Minibinder design against ribonuclease VapC12

The target was ribonuclease VapC12 from Actinomycetes.

Target sequence: MAGETLVAPELVDLEVVSVWCRQVAARLMPARRAASAVADLADLPLRRFSHRPLLHRIWQLRHTVTPYDAAYIALAEAFQVVLVTADARLSRASGVHCEIAAIGGR

Starting binder sequence: MKKKIKYVLSPDLAAGLFTEDLTPEEKKIKRKIAKKIRKKYKNVDIWADFGKDKVFVIYQDKETKELYGELEKL

Computed backbone of the complex, before any changes:
Amino acid sequence: MAGETLVAPELVDLEVVSVWCRQVAARLMPARRAASAVADLADLPLRRFSHRPLLHRIWQLRHTVTPYDAAYIALAEAFQVVLVTADARLSRASGVHCEIAAIGGR
Amino acid sequence: MKKKIKYVLSPDLAAGLFTEDLTPEEKKIKRKIAKKIRKKYKNVDIWADFGKDKVFVIYQDKETKELYGELEKL
Repeated sequence: MAGETLVAPELVDLEVVSVWCRQVAARLMPARRAASAVADLADLPLRRFSHRPLLHRIWQLRHTVTPYDAAYIALAEAFQVVLVTADARLSRASGVHCEIAAIGGR
Repeated sequence: MKKKIKYVLSPDLAAGLFTEDLTPEEKKIKRKIAKKIRKKYKNVDIWADFGKDKVFVIYQDKETKELYGELEKL
């Protein structure tokens, strides 16, 4: 089985750090663990893409999802690949033109 | 090996992978998946994020640093 390349909008880094900020503030994770995870994220050779070519599609999706979510959807549509997410609500979004695989929310 | 874009990764999933917090049963499954991956890629680090009936696995070659992802049914 061949490995598959992972991509994301550049925004992903700020959004991941934002998730960890909220978890630390809610006392769900120690700040030291989050700081270590930030370092790991910074070293991750994830292919990151600009949202600028996606802005028209992000705008079209404005009634369905936030622009932040739309960036991921639009990128997945552009490459015609699967968006993998922990948010089951995204898999139910109407008007999207990519497959969304929700695997979080156990 | 042909490199092909396959997955866009959401921030919620990415966040969970770096702070991996697996149950004993999930660790057992991860070890099984890891054995399969290591038959083909000898020198990799592996992370997994589990859902109800799927697991998303990221692995990185320790030498080349290339990053791969696979979606597996449980």

All structures and binding changes described here were predicted computationally, not measured in the lab.

Round 1 mutated the binder with K3→E/F50→Y/G51→S. K3 had no stable contact, F50 grazed target I103 and R106, and loop residue G51 made a backbone hydrogen bond with target I103. The variant ranked worse than the starting design, which remained the reference. E3 reached target G3 and Y50 bonded to target G104, but S51 lost the backbone bond, which may have depended on glycine's flexibility.

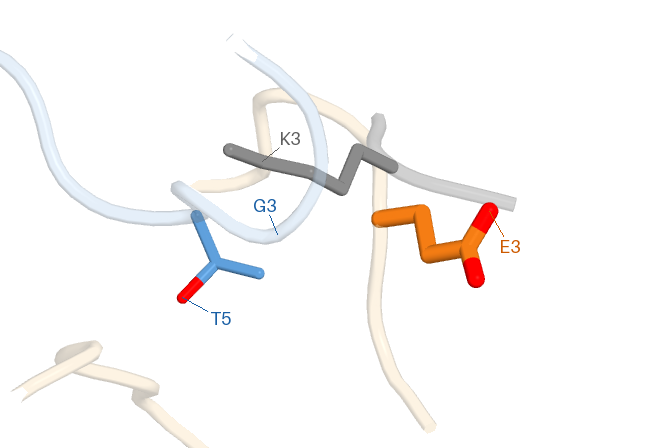
K3→E near target G3 and T5, with the old side chain gray, the new one orange and target residues blue. Only one of the repeated predictions is pictured each time, with dashes for its possible hydrogen bonds; only those that persist from model to model count as bonds in the text.

Round 2 tried V8→L/L9→M/L13→F. In the binder's first strand, V8 lay against target V7, Y72, L75, A76 and L83, and both it and L9 paired with target backbone. Helix residue L13 touched target V84, T85 and I103. This combination ranked worse and could not be placed reliably. Larger side chains may have crowded the strand pairing.

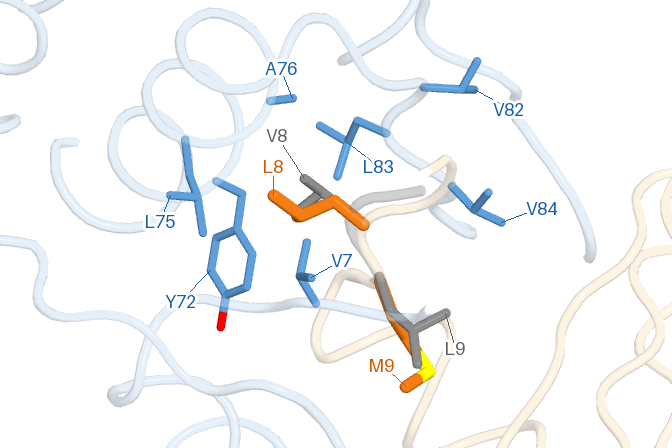
V8→L and L9→M among target V7, Y72, L75, A76 and V82–V84.

Round 3 combined K4→E/S10→K/A15→G. K4 brushed target E4 and T5, S10 hydrogen-bonded to target V84 and T85, and A15 touched target V19 and W20. It ranked worse, with no dependable binding geometry. Replacing a small, hydrogen-bonding serine with a long lysine was one plausible cause.

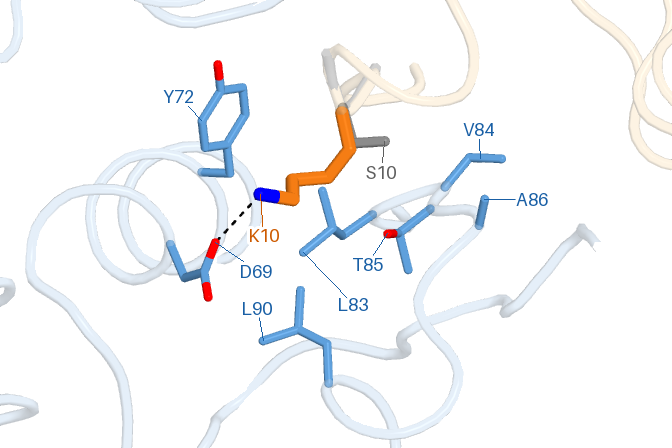
S10→K near target Y72, V84, T85 and A86.

Round 4 introduced P11→K/D49→N. P11, early in the first helix, rested on target E15 and Y72, while D49 skimmed target I103. The pair ranked far better and became the reference. K11 formed a salt bridge with target E15, and N49 stayed peripheral. Charge pairing was the likeliest explanation, although neither mutation was tested alone.

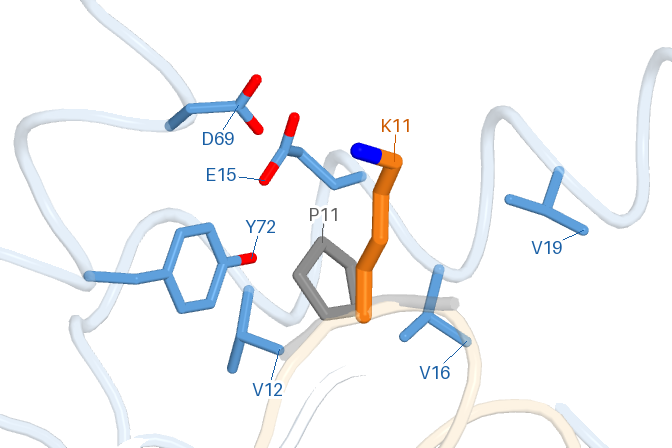
P11→K beside target E15, D69 and Y72.

In round 5, the mutations were Y7→V/Q60→I/K65→V. Y7 covered target L6, V82 and V84, whereas Q60 and K65 only grazed target P45. The result ranked far worse, and its placement was uncertain. Valine probably could not cover the hydrophobic surface that the aromatic ring had.

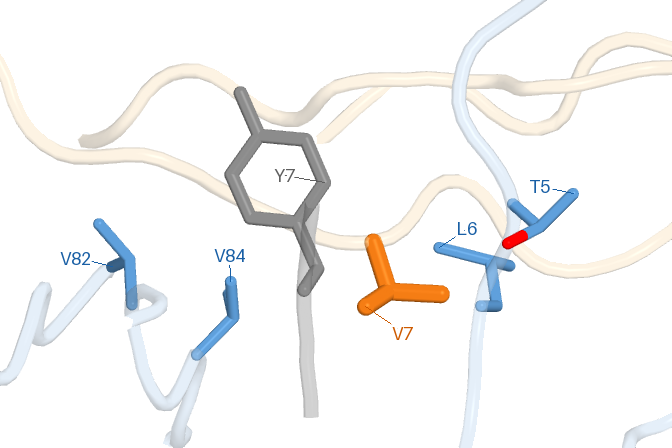
Y7→V overlaid on the earlier design's pose, near target L6, V82 and V84.

Round 6 tested I5→M/A14→K/Y68→V. Loop residue I5 sat against target V7, F79 and V81, A14 lightly touched target V12 and V16, and Y68 met target G3 and E4. The design ranked far worse. M5 left its hydrophobic patch, K14 brought a charge against target V16 and L46, and V68 kept only target G3. Lost packing and a poorly matched charge could both have contributed.

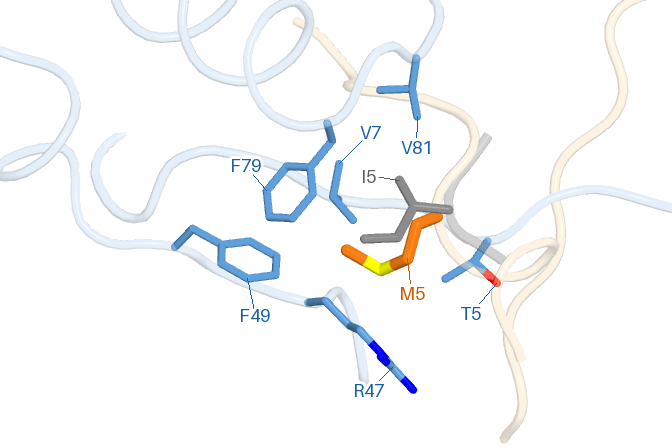
I5→M near target T5, V7, F79 and V81.

Round 7 brought L13→I/A14→V/Q60→L. L13 lay on target V84, T85 and I103; A14 was just within reach of target V12 and V16, as Q60 was of target P45. This set ranked better and was carried forward. I13 kept the same partners, V14 settled against target V12, V16 and L46, and L60 against target P45. Modest additions of hydrophobic bulk apparently filled loosely packed spots.

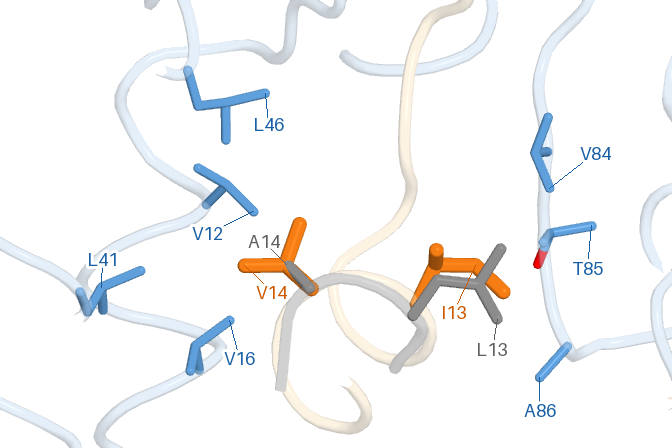
L13→I and A14→V with target V12, V16, L46, V84 and T85.

Round 8 paired K6→F/L71→Y. K6 formed a salt bridge with target E4 and a backbone bond with target T5, and L71 brushed target A101 and I103. The variant ranked worse than the reference. Y71 made firmer contact, but F6 gave up both polar interactions and moved onto target V7, F79 and V81, while binder I5 lost target V7 and F79. The ring seemed to displace its neighbor.

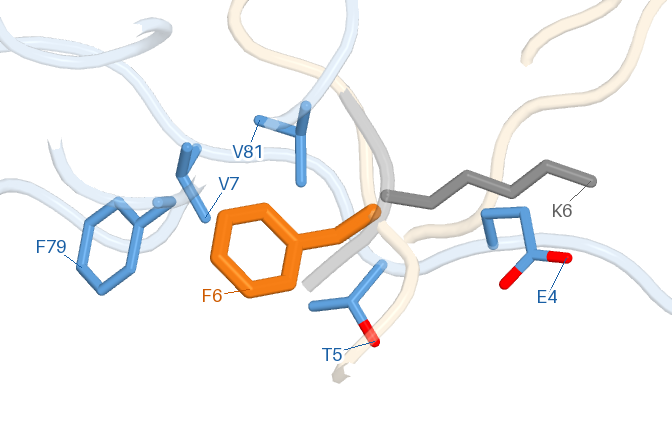
K6→F near target E4, T5, V7, F79 and V81.

Round 9 applied K4→L/Y7→V/V8→A. K4 bonded to the backbone of target G3 and T5, Y7 covered target L6, V82 and V84, and V8 filled the pocket around target L75. It ranked worse. L4 lost its bonds, V7 in the binder packed only against target V84, and A8 only against target A76 and L83. Strand pairing survived, suggesting that side-chain packing mattered too.

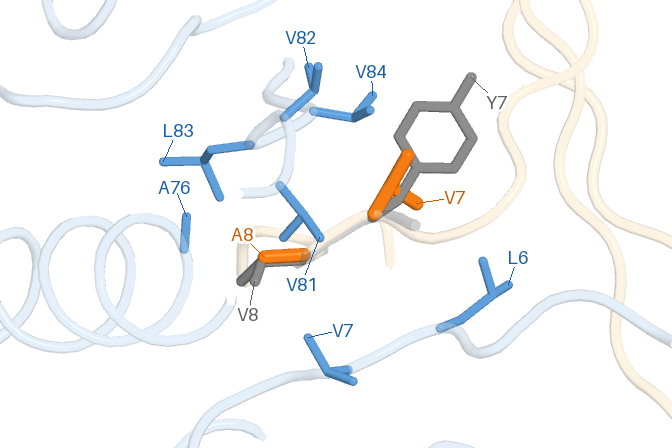
V8→A and Y7→V against target L6, V7, A76 and V81–V84.

Round 10 examined I5→F/V8→T/F18→Y. I5 occupied the patch around target F79, V8 its pocket, and helix residue F18 touched target W20, A37, D40 and L41. The ranking was essentially unchanged, so the reference stayed. F5 still covered target V7, F49 and F79, T8 retained most of its partners, and Y18 lost target L41 but gained a backbone-mediated bond to target R33. Similar shapes probably preserved the fit.

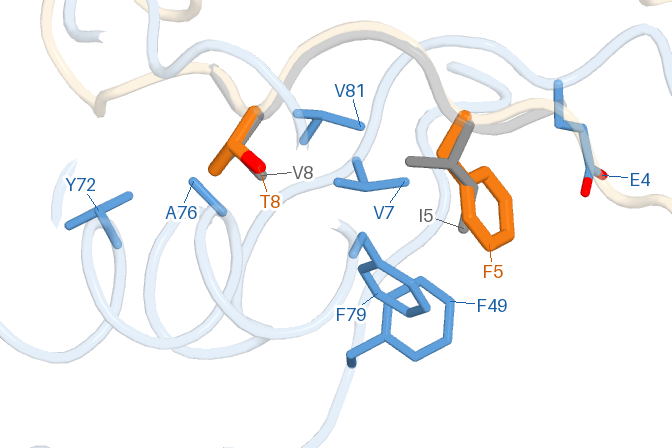
V8→T and I5→F among target V7, F49, Y72, A76 and F79.

Round 11 removed negative charge with D12→N/D21→S. D12 touched target A86, and loop residue D21 had a backbone-mediated hydrogen bond with target R106. The design ranked about level with the reference. N12 loosened and S21 had no lasting contact, so neither aspartate appeared essential.

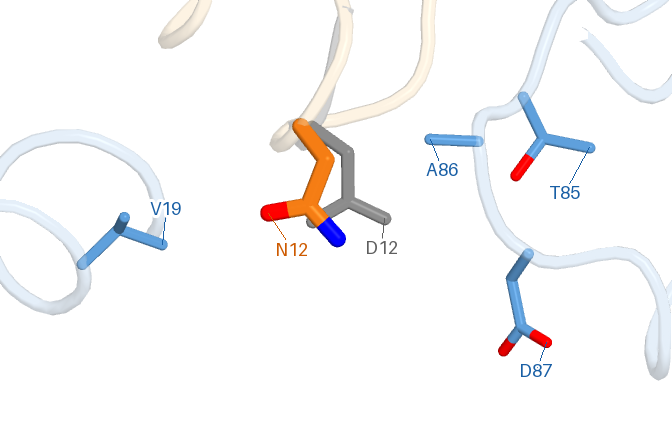
D12→N near target V19 and T85–D87.

For round 12, the mutations were I13→E/K65→I. I13 rested on target V84, T85 and I103, and K65 skimmed target P45. This pair ranked far worse and yielded no trustworthy complex. Burying a carboxylate on a largely nonpolar surface was the likely cost, though K65→I could have contributed.

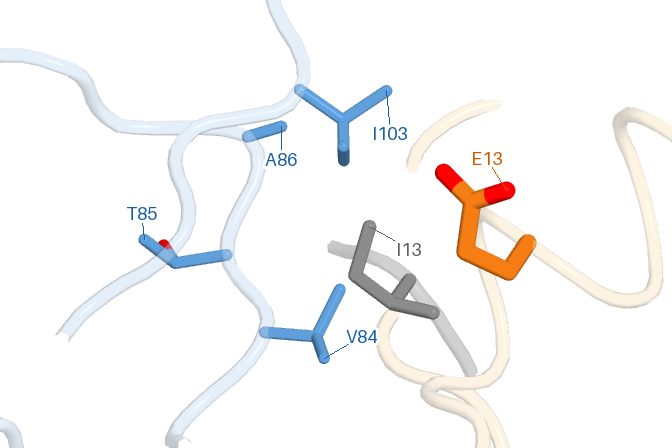
I13→E overlaid on the earlier design's pose, near target V84, T85 and I103.

Round 13 used D12→S/F18→K/L22→F. D12 touched target A86, F18 lay by target W20, A37, D40 and L41, and L22 grazed target R106. It ranked about the same and was not kept. S12 hydrogen-bonded to target T85 and A86, while F22 made no persistent contact. K18 still lay along target W20 and formed a salt bridge with target D40, perhaps offsetting the lost ring.

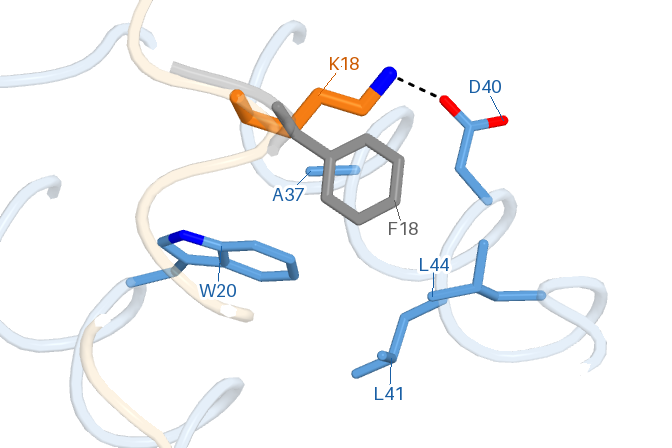
F18→K beside target W20, A37, D40 and L41.

Round 14 made A15→G/K65→P/L71→Q. A15 touched target V16, K65 was marginal at target P45, and L71 likewise at target A101 and I103. The ranking hardly moved, and the reference stood. All the new residues made only glancing contacts. These positions seemed to contribute little, which also made A15→G a less likely cause of the round 3 result.

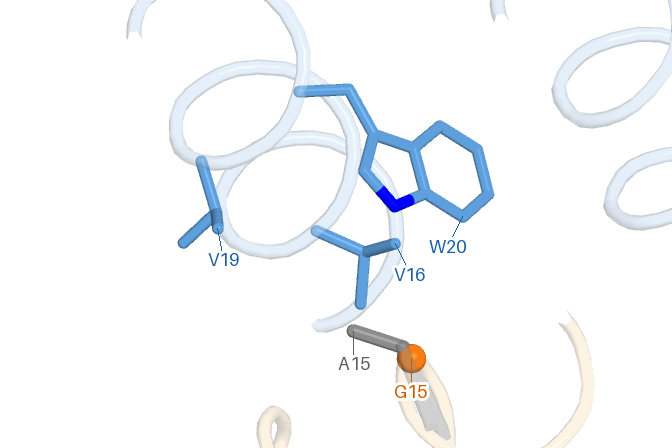
A15→G near target V16, V19 and W20.

Round 15 tried L17→M/I46→V/E66→R. Helix residue L17 brushed target L44, I46 had no regular contact, and E66 grazed target M1 and G3. The variant ranked better and became the reference. M17 packed against target L44 and R66 against target M1 and G3, while V46 stayed off the interface. Longer, flexible side chains may have closed gaps at the rim, though their effects were not separated.

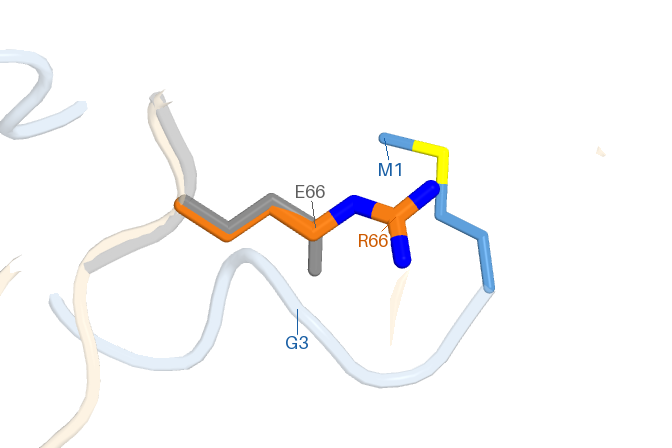
E66→R next to target M1 and G3.

Round 16 tested A15→R/L67→E. A15 touched target V16, and L67, in the fourth strand, nestled among target L6, L44, P45 and L46. The design ranked worse. R15 spread over target V16, V19 and W20, while E67 kept target P45 but shifted toward target E4 and T5. The extra contacts probably could not replace the leucine's hydrophobic packing.

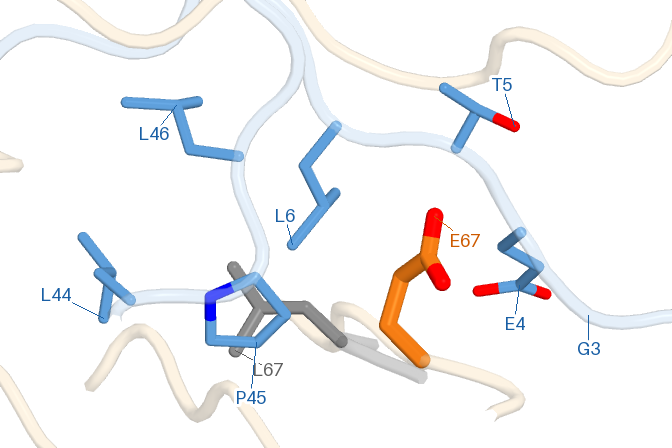
L67→E near target E4, T5, L6 and L44–L46.

The best design came from round 15 and carried P11→K/L13→I/A14→V/L17→M/I46→V/D49→N/Q60→L/E66→R. It ranked far better than the start, with a confidently predicted interface.

Final binder sequence: MKKKIKYVLSKDIVAGMFTEDLTPEEKKIKRKIAKKIRKKYKNVDVWANFGKDKVFVIYLDKETKRLYGELEKL

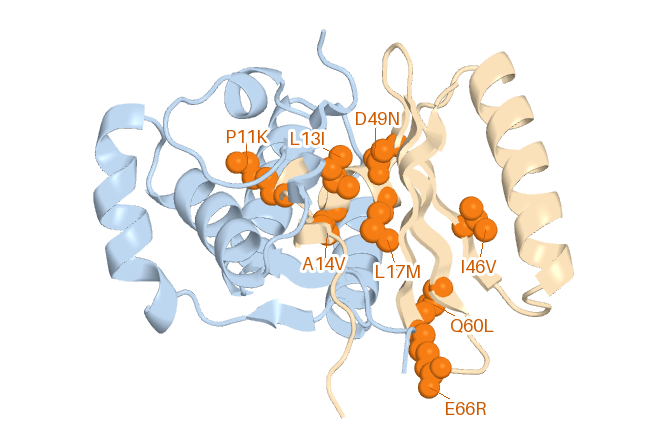
The final complex, with the target pale blue, the binder pale orange and mutated side chains as orange spheres.

Overall, the predictions favored a binder strand paired with the backbone of target T5, V7, V82 and V84, supported by hydrophobic side chains. In the binder, that meant isoleucine or phenylalanine at 5, an aromatic at 7, a valine-sized branched residue at 8 and serine at 10. They also favored lysine at 11 facing target E15, isoleucine at 13 on target V84 and I103, valine at 14 against target V12 and V16, and leucine at 67 by target L6 and L44–L46. M17, L60 and R66 added rim contacts, while binder positions 12 and 18 accepted varied chemistry. With the caveat that mutations always came in groups, the predictions argued against shrinking binder positions 7 and 8, enlarging 8 or 10, placing an aromatic at 6, and putting charges at 13, 14 or 67.